# Shaping an antibody interface against GK0640

The target is GK0640, a UPF0342 family protein from *Geobacillus kaustophilus*. Its site is almost entirely helical and mixes methionines and other hydrophobic side chains with glutamines and charged residues. The binder is an antibody Fv, made of heavy and light variable domains.

Target sequence: MSEPLHALAKQLEQAIRASEPFQQLKRAYEDVRRDETAYRMFANVRDIQLQLHEKQMRGAAILPDEIEQAQKAMALAQQNEKLARLMALEQQMSMTIAEVQQIAMKPLEELHRSFMEGR

Starting design: VH: QVQLQQSGPRLVRPSQTLSLTCAISGDSIDIFGNSYSWIRQSPSRGLEWLGRTSVQFKWLDDYAVSVKSRITVNPDTSRNQFTLQLNSVTPEDTALYYCARGVFLFFLYRETLVYWGQGTLVTVSS VL: QSALTQPASVSGSPGQSITISCTGTSSDDLNSDSVSWYQQHPDKAPKVLLYEGSKRRSGVSSRFSGSKSGNTASLTISGLQAEDQADYHCSSLLGLRYHVFGGGTKLTVL

Backbone model:
């Protein structure tokens, strides 16, 4: 990466860290961490999703008891306002990051499109 | 075991809505963590992921920035299927469309598109 | 176009090893866990070979291996066989949840 582009990328990182969406997300993570019940629900949901993913990847069947466990975990987590807020803020921050990355890719995309359209 | 079967029209006129259906057998679509995506493929764009709906604390939708203003992915649990709706199509939306199923690890930022439908070639022209 | 760059084509003879690169992946840990590799035979849907950079899906031969160095992920196919002739696509997650694919690499087995 060129030195001028690297410097601008570091400025972008700092702007993201200072932004209100990022600060809200950071606080949402802290709120879950401080709440023992919310944190246990978070960890349980995370572990269940990982288990289901790994079973799918190795071709193993998902057992009826595992489906039931997953449905119960989802139902409990759905009622937790801190986890719901965390999920919404994660989704918002992810969209912001994706938009920034698309902007950075635009010159290359335009160059490629111009070459293909120049037929 | 798990199989995805696509259906829908192969010719759509410009400015109309492209609608495709992906039926799933061998598994229920409302299992926590399961994700359902649409991907398209064309010579000029290669593989392009369009969006996903996934079973999280609720049905959660994530759409590619390039199409987010025109796309909807809807689950239909009663028919064990999900749909793509892409509004205001142009000839640039001509592509081979695939549905795919995976597990979206929301807080771990991982997803693998494991099961794919057979593909539906959609032409957008007058 | 794609945020991920792959060579347009590679070739090798039966029994050889080849490597396909995928450049533009993040050097940070977040994106390294999201790199997947797909094989696509003509007129067929893509099929996942590797996920999370280097893990093989069940049923995938140990001849397929993955690695990452800096901003580049690599797929290595050892002991090339005729049936390995296909298109190969890498993918990663943009903004932590939005799939992007490389432009694809056509592998020819000579």
């Amino acid at each position: 990466m060129s030195e001028p582009l690297h410097a601008l990328a570091k400025q972008l990182e700092q702007a993201i860290r200072a932004s209100e969406p990022f600060q809200q997300l950071k606080r949402a993570y802290e709120d879950v961490r401080r709440d023992e019940t919310a944190y246990r629900m978070f960890a349980n949901v995370r572990d269940i999703q990982l288990q289901l993913h790994e079973k799918q990847m190795r071709g193993a069947a998902i057992l009826p008891d595992e489906i039931e466990q997953a449905q119960k975990a989802m139902a409990l987590a759905q009622q937790n306002e801190k986890l719901a807020r965390l999920m919404a803020l994660e989704q918002q921050m992810s969209m912001t990051i994706a938009e920034v990355q698309q902007i950075a890719m635009k010159p290359l995309e335009e160059l490629h499109r111009s070459f293909m359209e120049g037929r | 075991q798990v199989q995805l079967q696509q259906s829908g029209p192969r010719l759509v006129r410009p400015s109309q809505t492209l609608s495709l259906t992906c039926a799933i057998s061998g598994d229920s679509i409302d299992i926590f963590g399961n994700s359902y995506s649409w991907i398209r493929q064309s010579p000029s764009r290669g593989l392009e992921w369009l969006g996903r709906t996934s079973v999280q604390f609720k049905w959660l939708d994530d759409y590619a920035v390039s199409v987010k203003s025109r796309i909807t992915v809807n689950p239909d649990t009663s028919r064990n299927q999900f749909t793509l709706q892409l509004n205001s199509v142009t000839p640039e939306d001509t592509a081979l469309y695939y549905c795919a199923r995976g597990v979206f690890l929301f807080f771990l930022y991982r997803e693998t598109l494991v099961y794919w439908g057979q593909g539906t070639l959609v032409t957008v022209s007058s | 176009q794609s945020a991920l760059t792959q060579p347009a084509s590679v070739s090798g003879s039966p029994g050889q090893s080849i490597t396909i690169s995928c450049t533009g992946t993040s050097s940070d840990d977040l994106n390294s866990d999201s790199v997947s590799w797909y094989q696509q035979h003509p007129d067929k849907a893509p099929k996942v070979l590797l996920y999370e950079g280097s893990k093989r899906r069940s049923g995938v031969s140990s001849r397929f291996s993955g690695s990452k160095s800096g901003n580049t992920a690599s797929l290595t196919i050892s002991g090339l066989q005729a049936e390995d002739q296909a298109d190969y696509h890498c993918s990663s997650l943009l903004g932590l949840r939005y799939h992007v694919f490389g432009g694809g690499t056509k592998l020819t087995v000579l």

Every structure and every verdict on binding here comes from computation, not from experiment. Each mutant is made from, and compared with, the best design so far, called the reference. Binder residues are labelled heavy or light and are numbered sequentially along each chain, not by an antibody scheme.

## Mutant 1

Heavy Phe57 to Leu in CDR-H2 and light Ser58 to Asn in CDR-L2 leave predicted binding about the same. Leucine loses the ring's contact with target Val45 but still lies against Ala77, Gln78, Leu83 and Met87. Asparagine, like serine, hydrogen-bonds to the backbone of target Met57 and Arg58. Both replacements seem to do much the same job as the originals, and the starting design remains the reference.

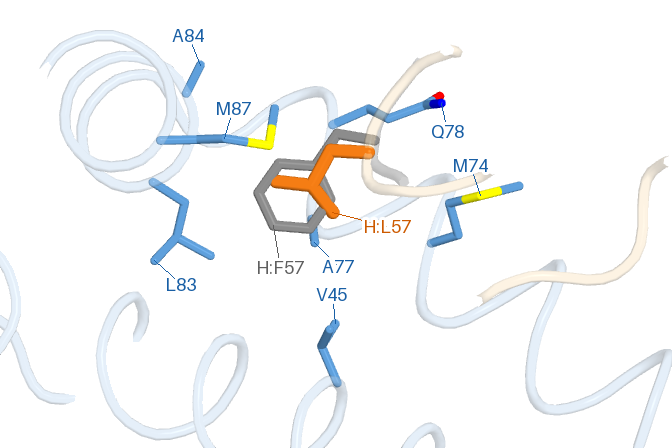
Heavy Phe57 to Leu, with the old side chain gray, the new one orange, and target residues including Val45, Gln78 and Met87 blue. Dashes in these pictures mark polar contacts in a single prediction; the discussion ignores those that don't recur across predictions.

## Mutant 2

Heavy Phe57 to Ser, heavy Leu105 to Ala in CDR-H3 and light Leu96 to Phe in CDR-L3 together come out slightly ahead in the prediction. The small serine leaves target Val45, Leu83 and Met87 and sits against Met74, Ala75 and Gln78. Alanine keeps target Gln49 but gives up Leu50 and His53, while light position 96 only grazes the target before and after. The contacts do not single out a cause, and all three mutations enter the reference.

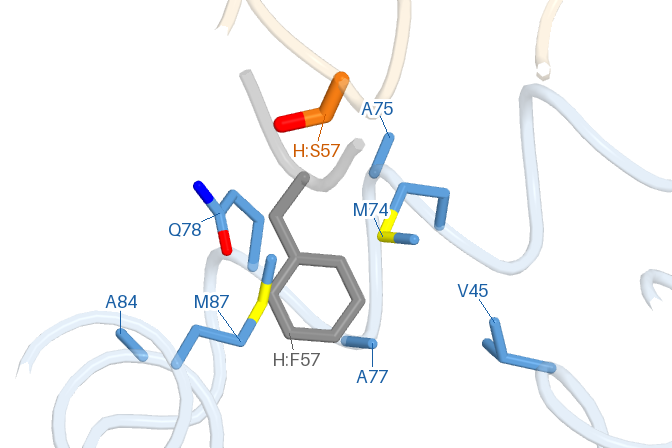
Heavy Phe57 to Ser, shown with target Met74, Ala75, Gln78 and Met87.

## Mutant 3

Light Asp28 to Gly in CDR-L1 makes no appreciable difference in silico. Neither residue has a lasting contact with the target, which may be why losing the charge and loosening the backbone matter little. The reference stays.

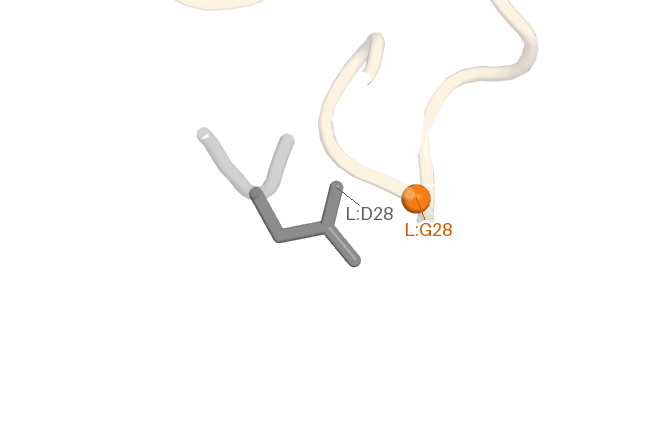
Light Asp28 to Gly, with the old binder overlaid on the new pose and no target residue near enough to draw.

## Mutant 4

With heavy Phe104 to Tyr in CDR-H3 and light Asp29 to Val in CDR-L1, the modelled interface holds level. Neither ring at heavy position 104 engages the target steadily. Valine rests against target Gln101, a contact aspartate lacks, but elsewhere light Tyr51 loses its hydrogen bond to target Glu54. Small gains and losses may cancel, and neither mutation is kept.

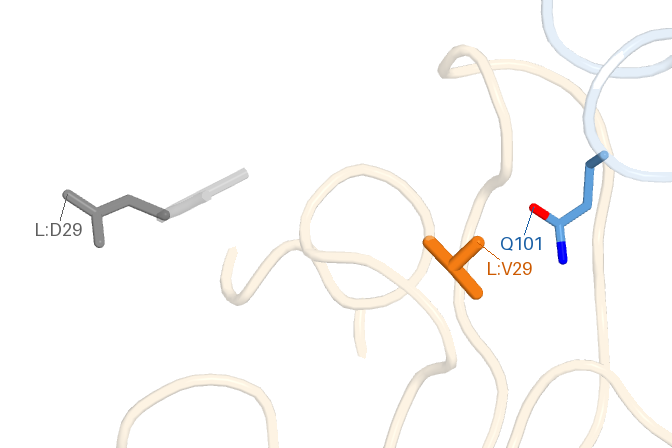
Light Asp29 to Val beside target Gln101, with the old binder overlaid on the new pose.

## Mutant 5

Light Asp28 to Gly combined with light Ser32 to Tyr, both in CDR-L1, underperforms in silico and is dropped. Neither position holds the target before or after, although heavy Gln56 and Ser57 lose contact with target Met74. Since the glycine alone is neutral, the bulky tyrosine or the pairing is the likely cause, perhaps through a shift in how the antibody sits.

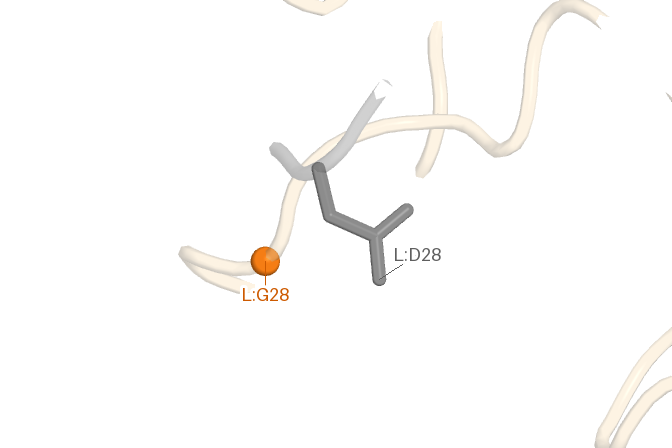
Light Asp28 to Gly in an overlay of the old binder on the new pose, with no target residue in drawing range.

## Mutant 6

Heavy Val103 to Ala and heavy Ala105 to Thr, both in CDR-H3, roughly tie with the reference in the prediction. Heavy position 103 trades target Gln56 for His53, and threonine adds target His53 to the existing contact with Gln49. This part of the loop appears to tolerate modest changes in size. The reference is unchanged.

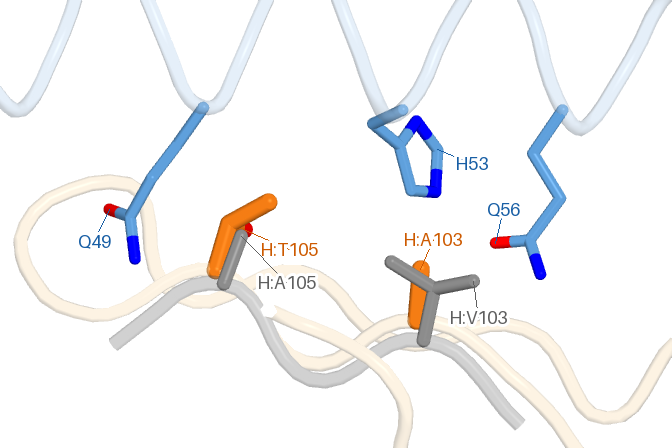
Heavy Val103 to Ala and heavy Ala105 to Thr, with target Gln49, His53 and Gln56.

## Mutant 7

Heavy Ser57 to Asn and heavy Ala105 to Leu have little effect on predicted binding. Asparagine keeps target Met74, loses Ala75 and hydrogen-bonds to Gln78, as suits an amide. The restored leucine reaches target His53 again, while heavy Phe106 slips off target Glu90. The new contacts bring no net benefit, and the pair is not adopted.

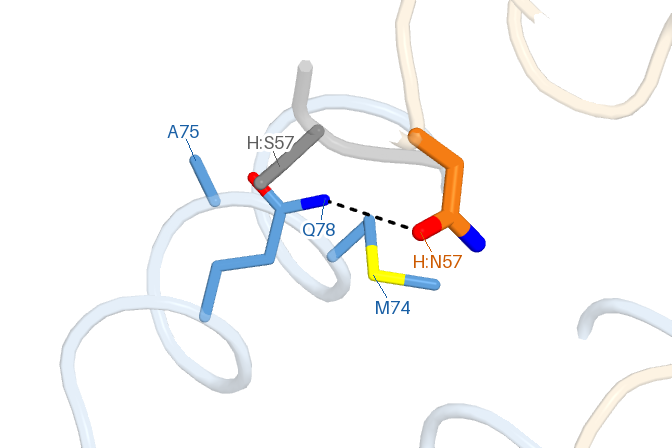
Heavy Ser57 to Asn, with target Met74, Ala75 and Gln78.

## Mutant 8

Light Tyr98 to Ile in CDR-L3 is predicted to diminish binding. Tyrosine lies along a target helix, across Ser94, Met95 and Ala98, whereas isoleucine no longer reaches Ser94. As the only mutation, it accounts for the loss. A broad ring probably covers this surface better than a short, branched side chain, so hydrophobicity alone seems insufficient. Tyrosine stays.

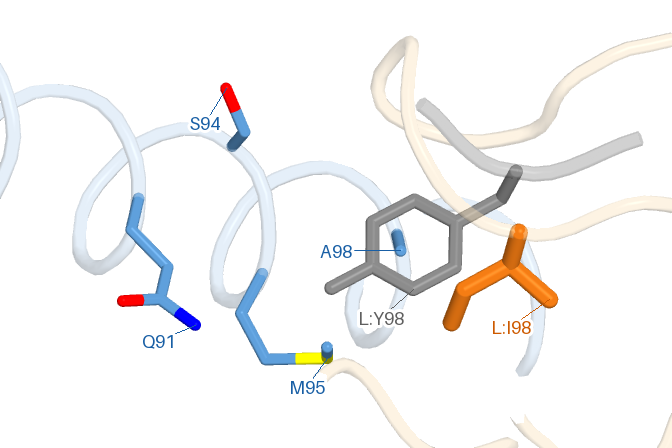
Light Tyr98 to Ile, with target Gln91, Ser94, Met95 and Ala98.

## Mutant 9

With heavy Phe104 to Tyr and heavy Tyr109 to Asn, both in CDR-H3, the modelled interface improves. Heavy position 104 still has no steady partner. Heavy Tyr109 hydrogen-bonds to target Tyr29 and leans on Glu90, whereas asparagine only brushes Glu90, and light Arg97 now forms a salt bridge with that glutamate. Removing the ring may make room for a better charge partner, although the asparagine is not tested alone. Both mutations are carried forward.

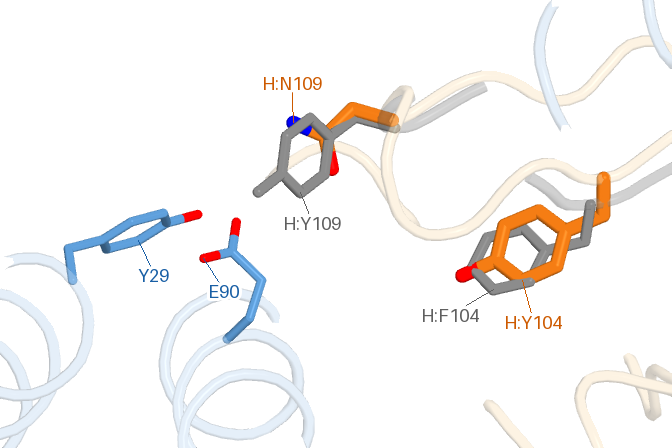
Heavy Tyr109 to Asn and heavy Phe104 to Tyr, with target Tyr29 and Glu90.

## Mutant 10

Light Asp28 to Gly, light Asp29 to Val and, in CDR-L2, light Gly53 to Ala leave the prediction essentially unmoved. None of the original residues holds the target, and among the replacements only valine skims target Gln101. These positions look peripheral, and the reference stands.

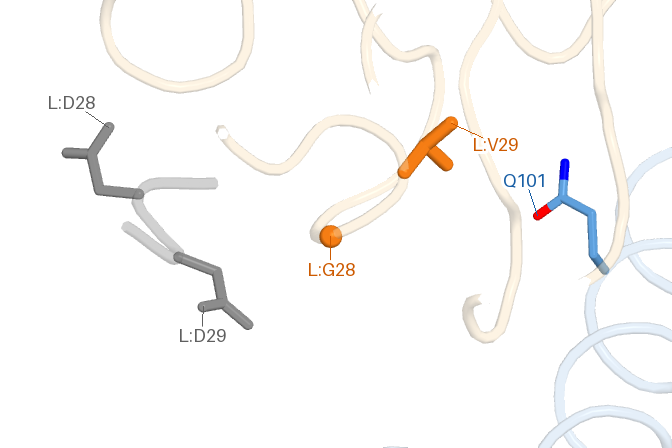
Light Asp29 to Val and light Asp28 to Gly, with target Gln101 and the old binder overlaid on the new pose.

## Mutant 11

Heavy Ser57 to Phe with light Tyr98 to Arg comes out behind in the prediction. Phenylalanine regains the hydrophobic patch of target Val45, Leu83 and Met87. Arginine keeps target Met95 and Ala98 but hydrogen-bonds to Ser94 where the ring lay against it. A flexible, charged chain may be a poor substitute for that ring, consistent with mutant 8, though the two mutations cannot be separated. Both are discarded.

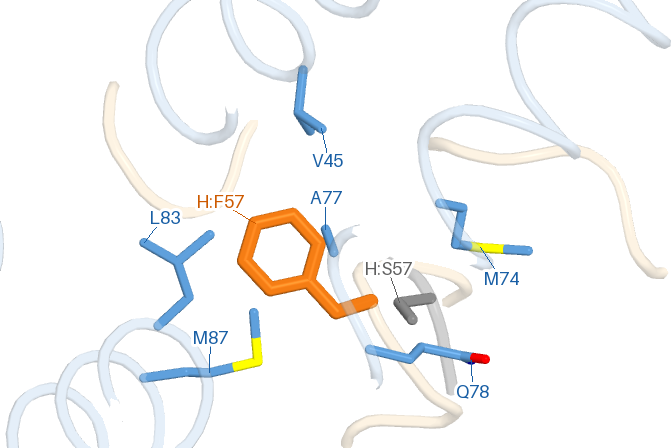
Heavy Ser57 to Phe among target Val45, Gln78, Leu83 and Met87, with the old binder overlaid on the new pose.

## Mutant 12

Heavy Val103 to Tyr slightly outperforms the reference in silico. Valine touches target His53, Gln56 and Met57. Tyrosine keeps Gln56 and Met57, while heavy Arg110 picks up target His53. The ring may offer a broader surface to the glutamine and the pliable methionine, a common partner for aromatics. This mutant becomes the reference.

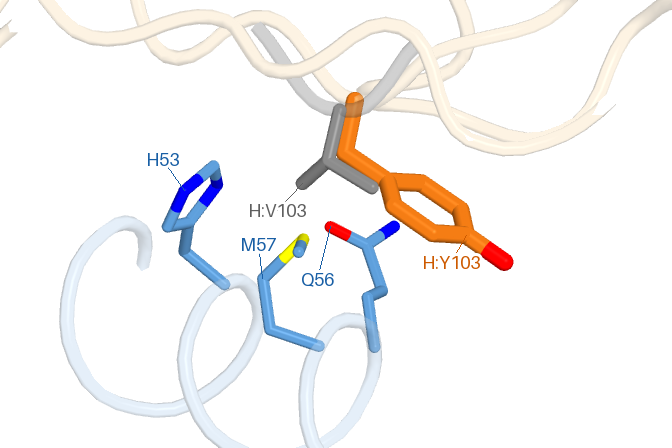
Heavy Val103 to Tyr, with target His53, Gln56 and Met57.

## Mutant 13

Heavy Phe32 to Ser in CDR-H1, heavy Tyr103 to Asn and light Tyr98 to His are made together, and the modelled interface deteriorates. Serine retains target Gln71 but loses the ring's contacts with Leu52, Ala70 and Met74. Asparagine gives up target Met57 while hydrogen-bonding to His53 and Gln56, and histidine keeps its predecessor's partners. Lost hydrophobic coverage plausibly outweighs the new hydrogen bonds, but no single mutation can be blamed. None is kept.

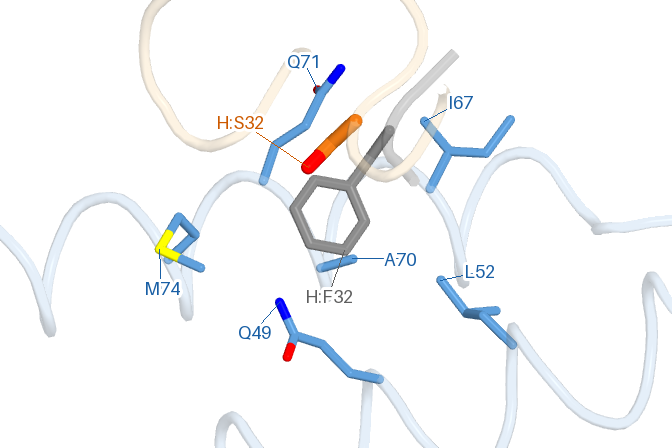
Heavy Phe32 to Ser, with target Leu52, Ala70, Gln71 and Met74.

## Mutant 14

Heavy Ser57 to Leu and the framework mutation light Tyr51 to Ile perform on a par with the reference in silico. Leucine reaches target Leu83 and Met87, which serine does not, and isoleucine preserves the tyrosine's contact with target Met57. Meanwhile heavy Phe32 shifts from target Leu52, Ala70 and Gln71 to Val45 and Ile48. The packing seems rearranged without being improved, so the reference remains.

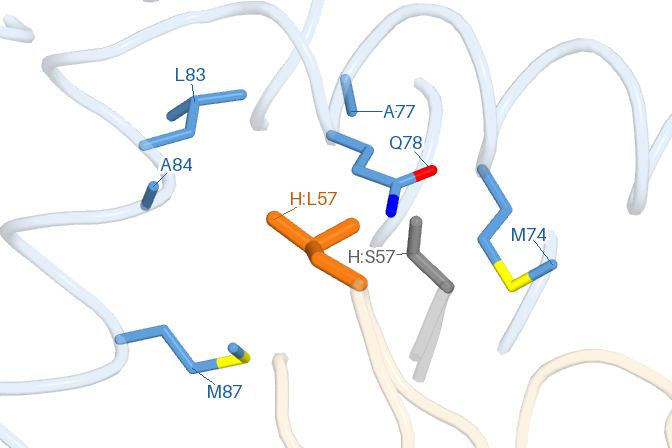
Heavy Ser57 to Leu near target Met74, Gln78, Leu83 and Met87, with the old binder overlaid on the new pose.

## Mutant 15

Light Ser58 to Asp is predicted neither to boost nor to diminish binding. Serine here only grazes target Met57 and Arg58. Aspartate settles against Arg58, but no salt bridge appears despite the opposite charges, which may explain the flat result. Serine is retained.

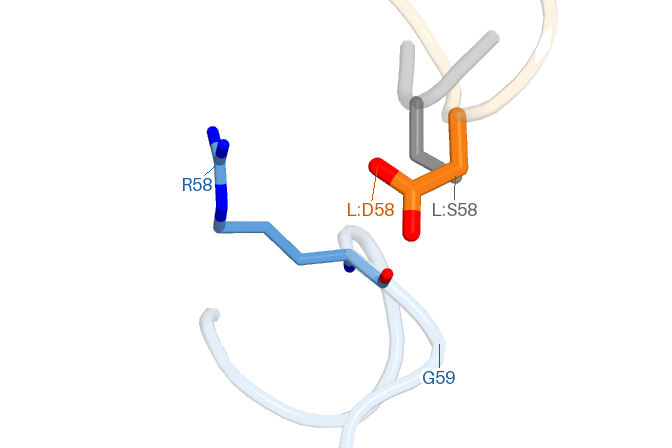
Light Ser58 to Asp, with target Arg58 and Gly59.

## Mutant 16

Heavy Phe107 to Thr in CDR-H3 with light Tyr51 to Phe comes out far behind in the prediction. Heavy Phe107 nestles among target Phe42, Val45, Arg46, Gln49, Met74 and Met87. Threonine hydrogen-bonds to Gln49 but loses Val45 and the methionines. Light Phe51 keeps target Met57 and adds His53. An underfilled hydrophobic pocket is the likelier explanation, though neither mutation is isolated. The reference stands.

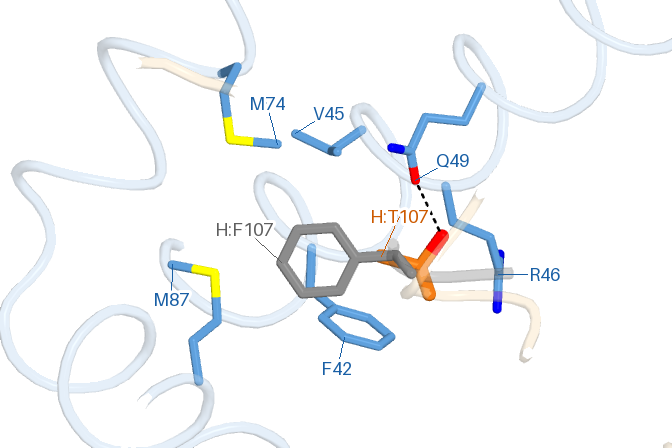
Heavy Phe107 to Thr, with target Phe42, Val45, Arg46, Gln49, Met74 and Met87.

## Mutant 17

Heavy Asp30 to Asn in CDR-H1 and heavy Val55 to Tyr in CDR-H2 are together predicted to boost binding. Neither old residue has a steady target contact. Asparagine makes none either, and tyrosine only brushes target Gln71. Elsewhere heavy Ala105 gains target His53, but these small changes do not really explain the result. Both mutations join the reference.

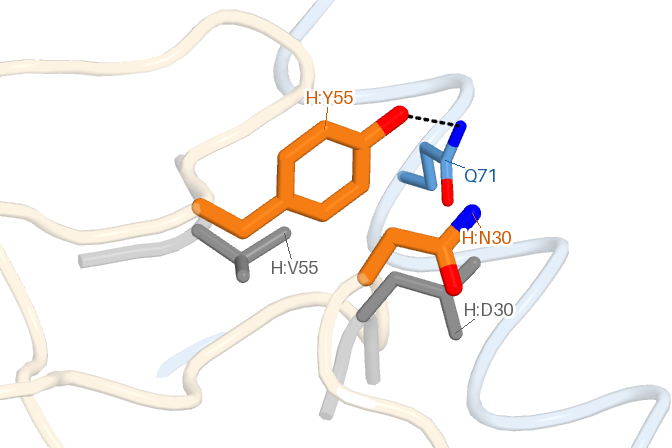
Heavy Val55 to Tyr and heavy Asp30 to Asn, with target Gln71.

## Mutant 18

With heavy Ala105 to Leu and heavy Phe106 to Met in CDR-H3, the modelled interface deteriorates sharply. Leucine touches target Gln49 and His53 just as alanine does. Phenylalanine spans target Met87, Glu90 and Gln91, whereas methionine holds only Met87. Because the leucine is tolerated in mutant 7, suspicion falls on exchanging a rigid ring for a narrow, flexible chain, although the backgrounds differ. Neither mutation is kept.

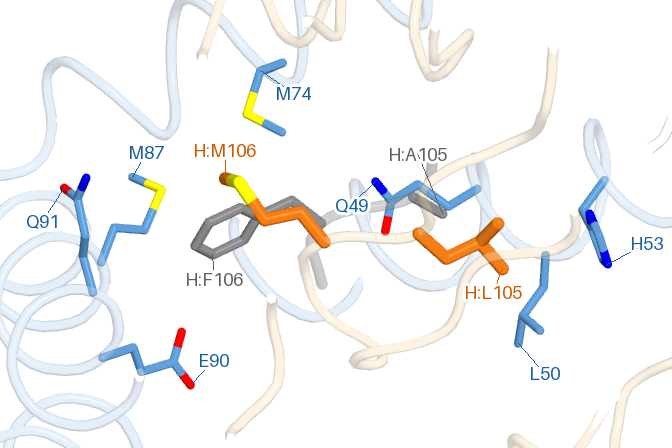
Heavy Phe106 to Met and heavy Ala105 to Leu, with target Gln49, His53, Met87, Glu90 and Gln91.

## What the target wants from a binder

The best design overall is mutant 17, which comes out far ahead of the start in the prediction and has a confidently modelled interface. Its heavy chain carries Asp30 to Asn, Val55 to Tyr, Phe57 to Ser, Val103 to Tyr, Phe104 to Tyr, Leu105 to Ala and Tyr109 to Asn, and its light chain carries Leu96 to Phe.

Final design: VH: QVQLQQSGPRLVRPSQTLSLTCAISGDSINIFGNSYSWIRQSPSRGLEWLGRTSYQSKWLDDYAVSVKSRITVNPDTSRNQFTLQLNSVTPEDTALYYCARGYYAFFLNRETLVYWGQGTLVTVSS VL: QSALTQPASVSGSPGQSITISCTGTSSDDLNSDSVSWYQQHPDKAPKVLLYEGSKRRSGVSSRFSGSKSGNTASLTISGLQAEDQADYHCSSLLGFRYHVFGGGTKLTVL

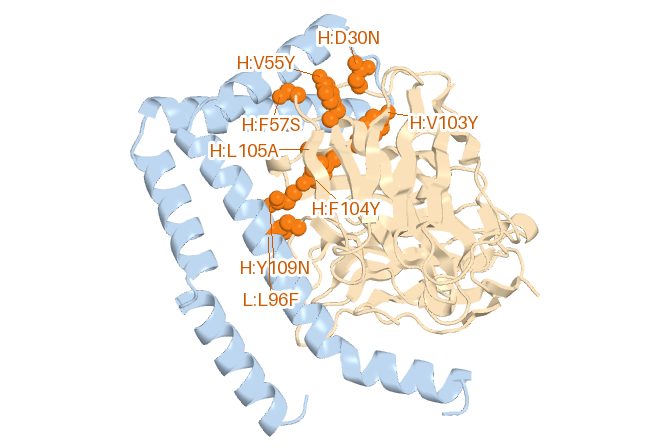
The final complex, with the target pale blue, the binder pale orange and side chains that differ from the start as orange spheres.

The predictions favor aromatic side chains against this target's methionine-rich helices. Heavy Phe107 fills the pocket around target Val45, Met74 and Met87, heavy Phe106 covers target Met87, Glu90 and Gln91, and light Tyr98 lies across target Ser94, Met95 and Ala98. Heavy Phe32 against target Leu52 and Met74, and heavy Tyr103 against target Gln56 and Met57, follow the same pattern. Of these positions, only light 98 and heavy 103 are tested by single mutations.

Around those rings, the predictions favor a small polar residue at heavy position 109, with light Arg97 pairing with target Glu90. They also favor heavy Asn30 together with heavy Tyr55, for unclear reasons. Heavy positions 57 and 105 accept a range of sizes, and the substitutions tried at light positions 28, 29 and 58 offer no gain.

The main thing to avoid is replacing the central rings with smaller, more flexible or more polar side chains. Every mutant that does so loses predicted binding, even when it gains hydrogen bonds.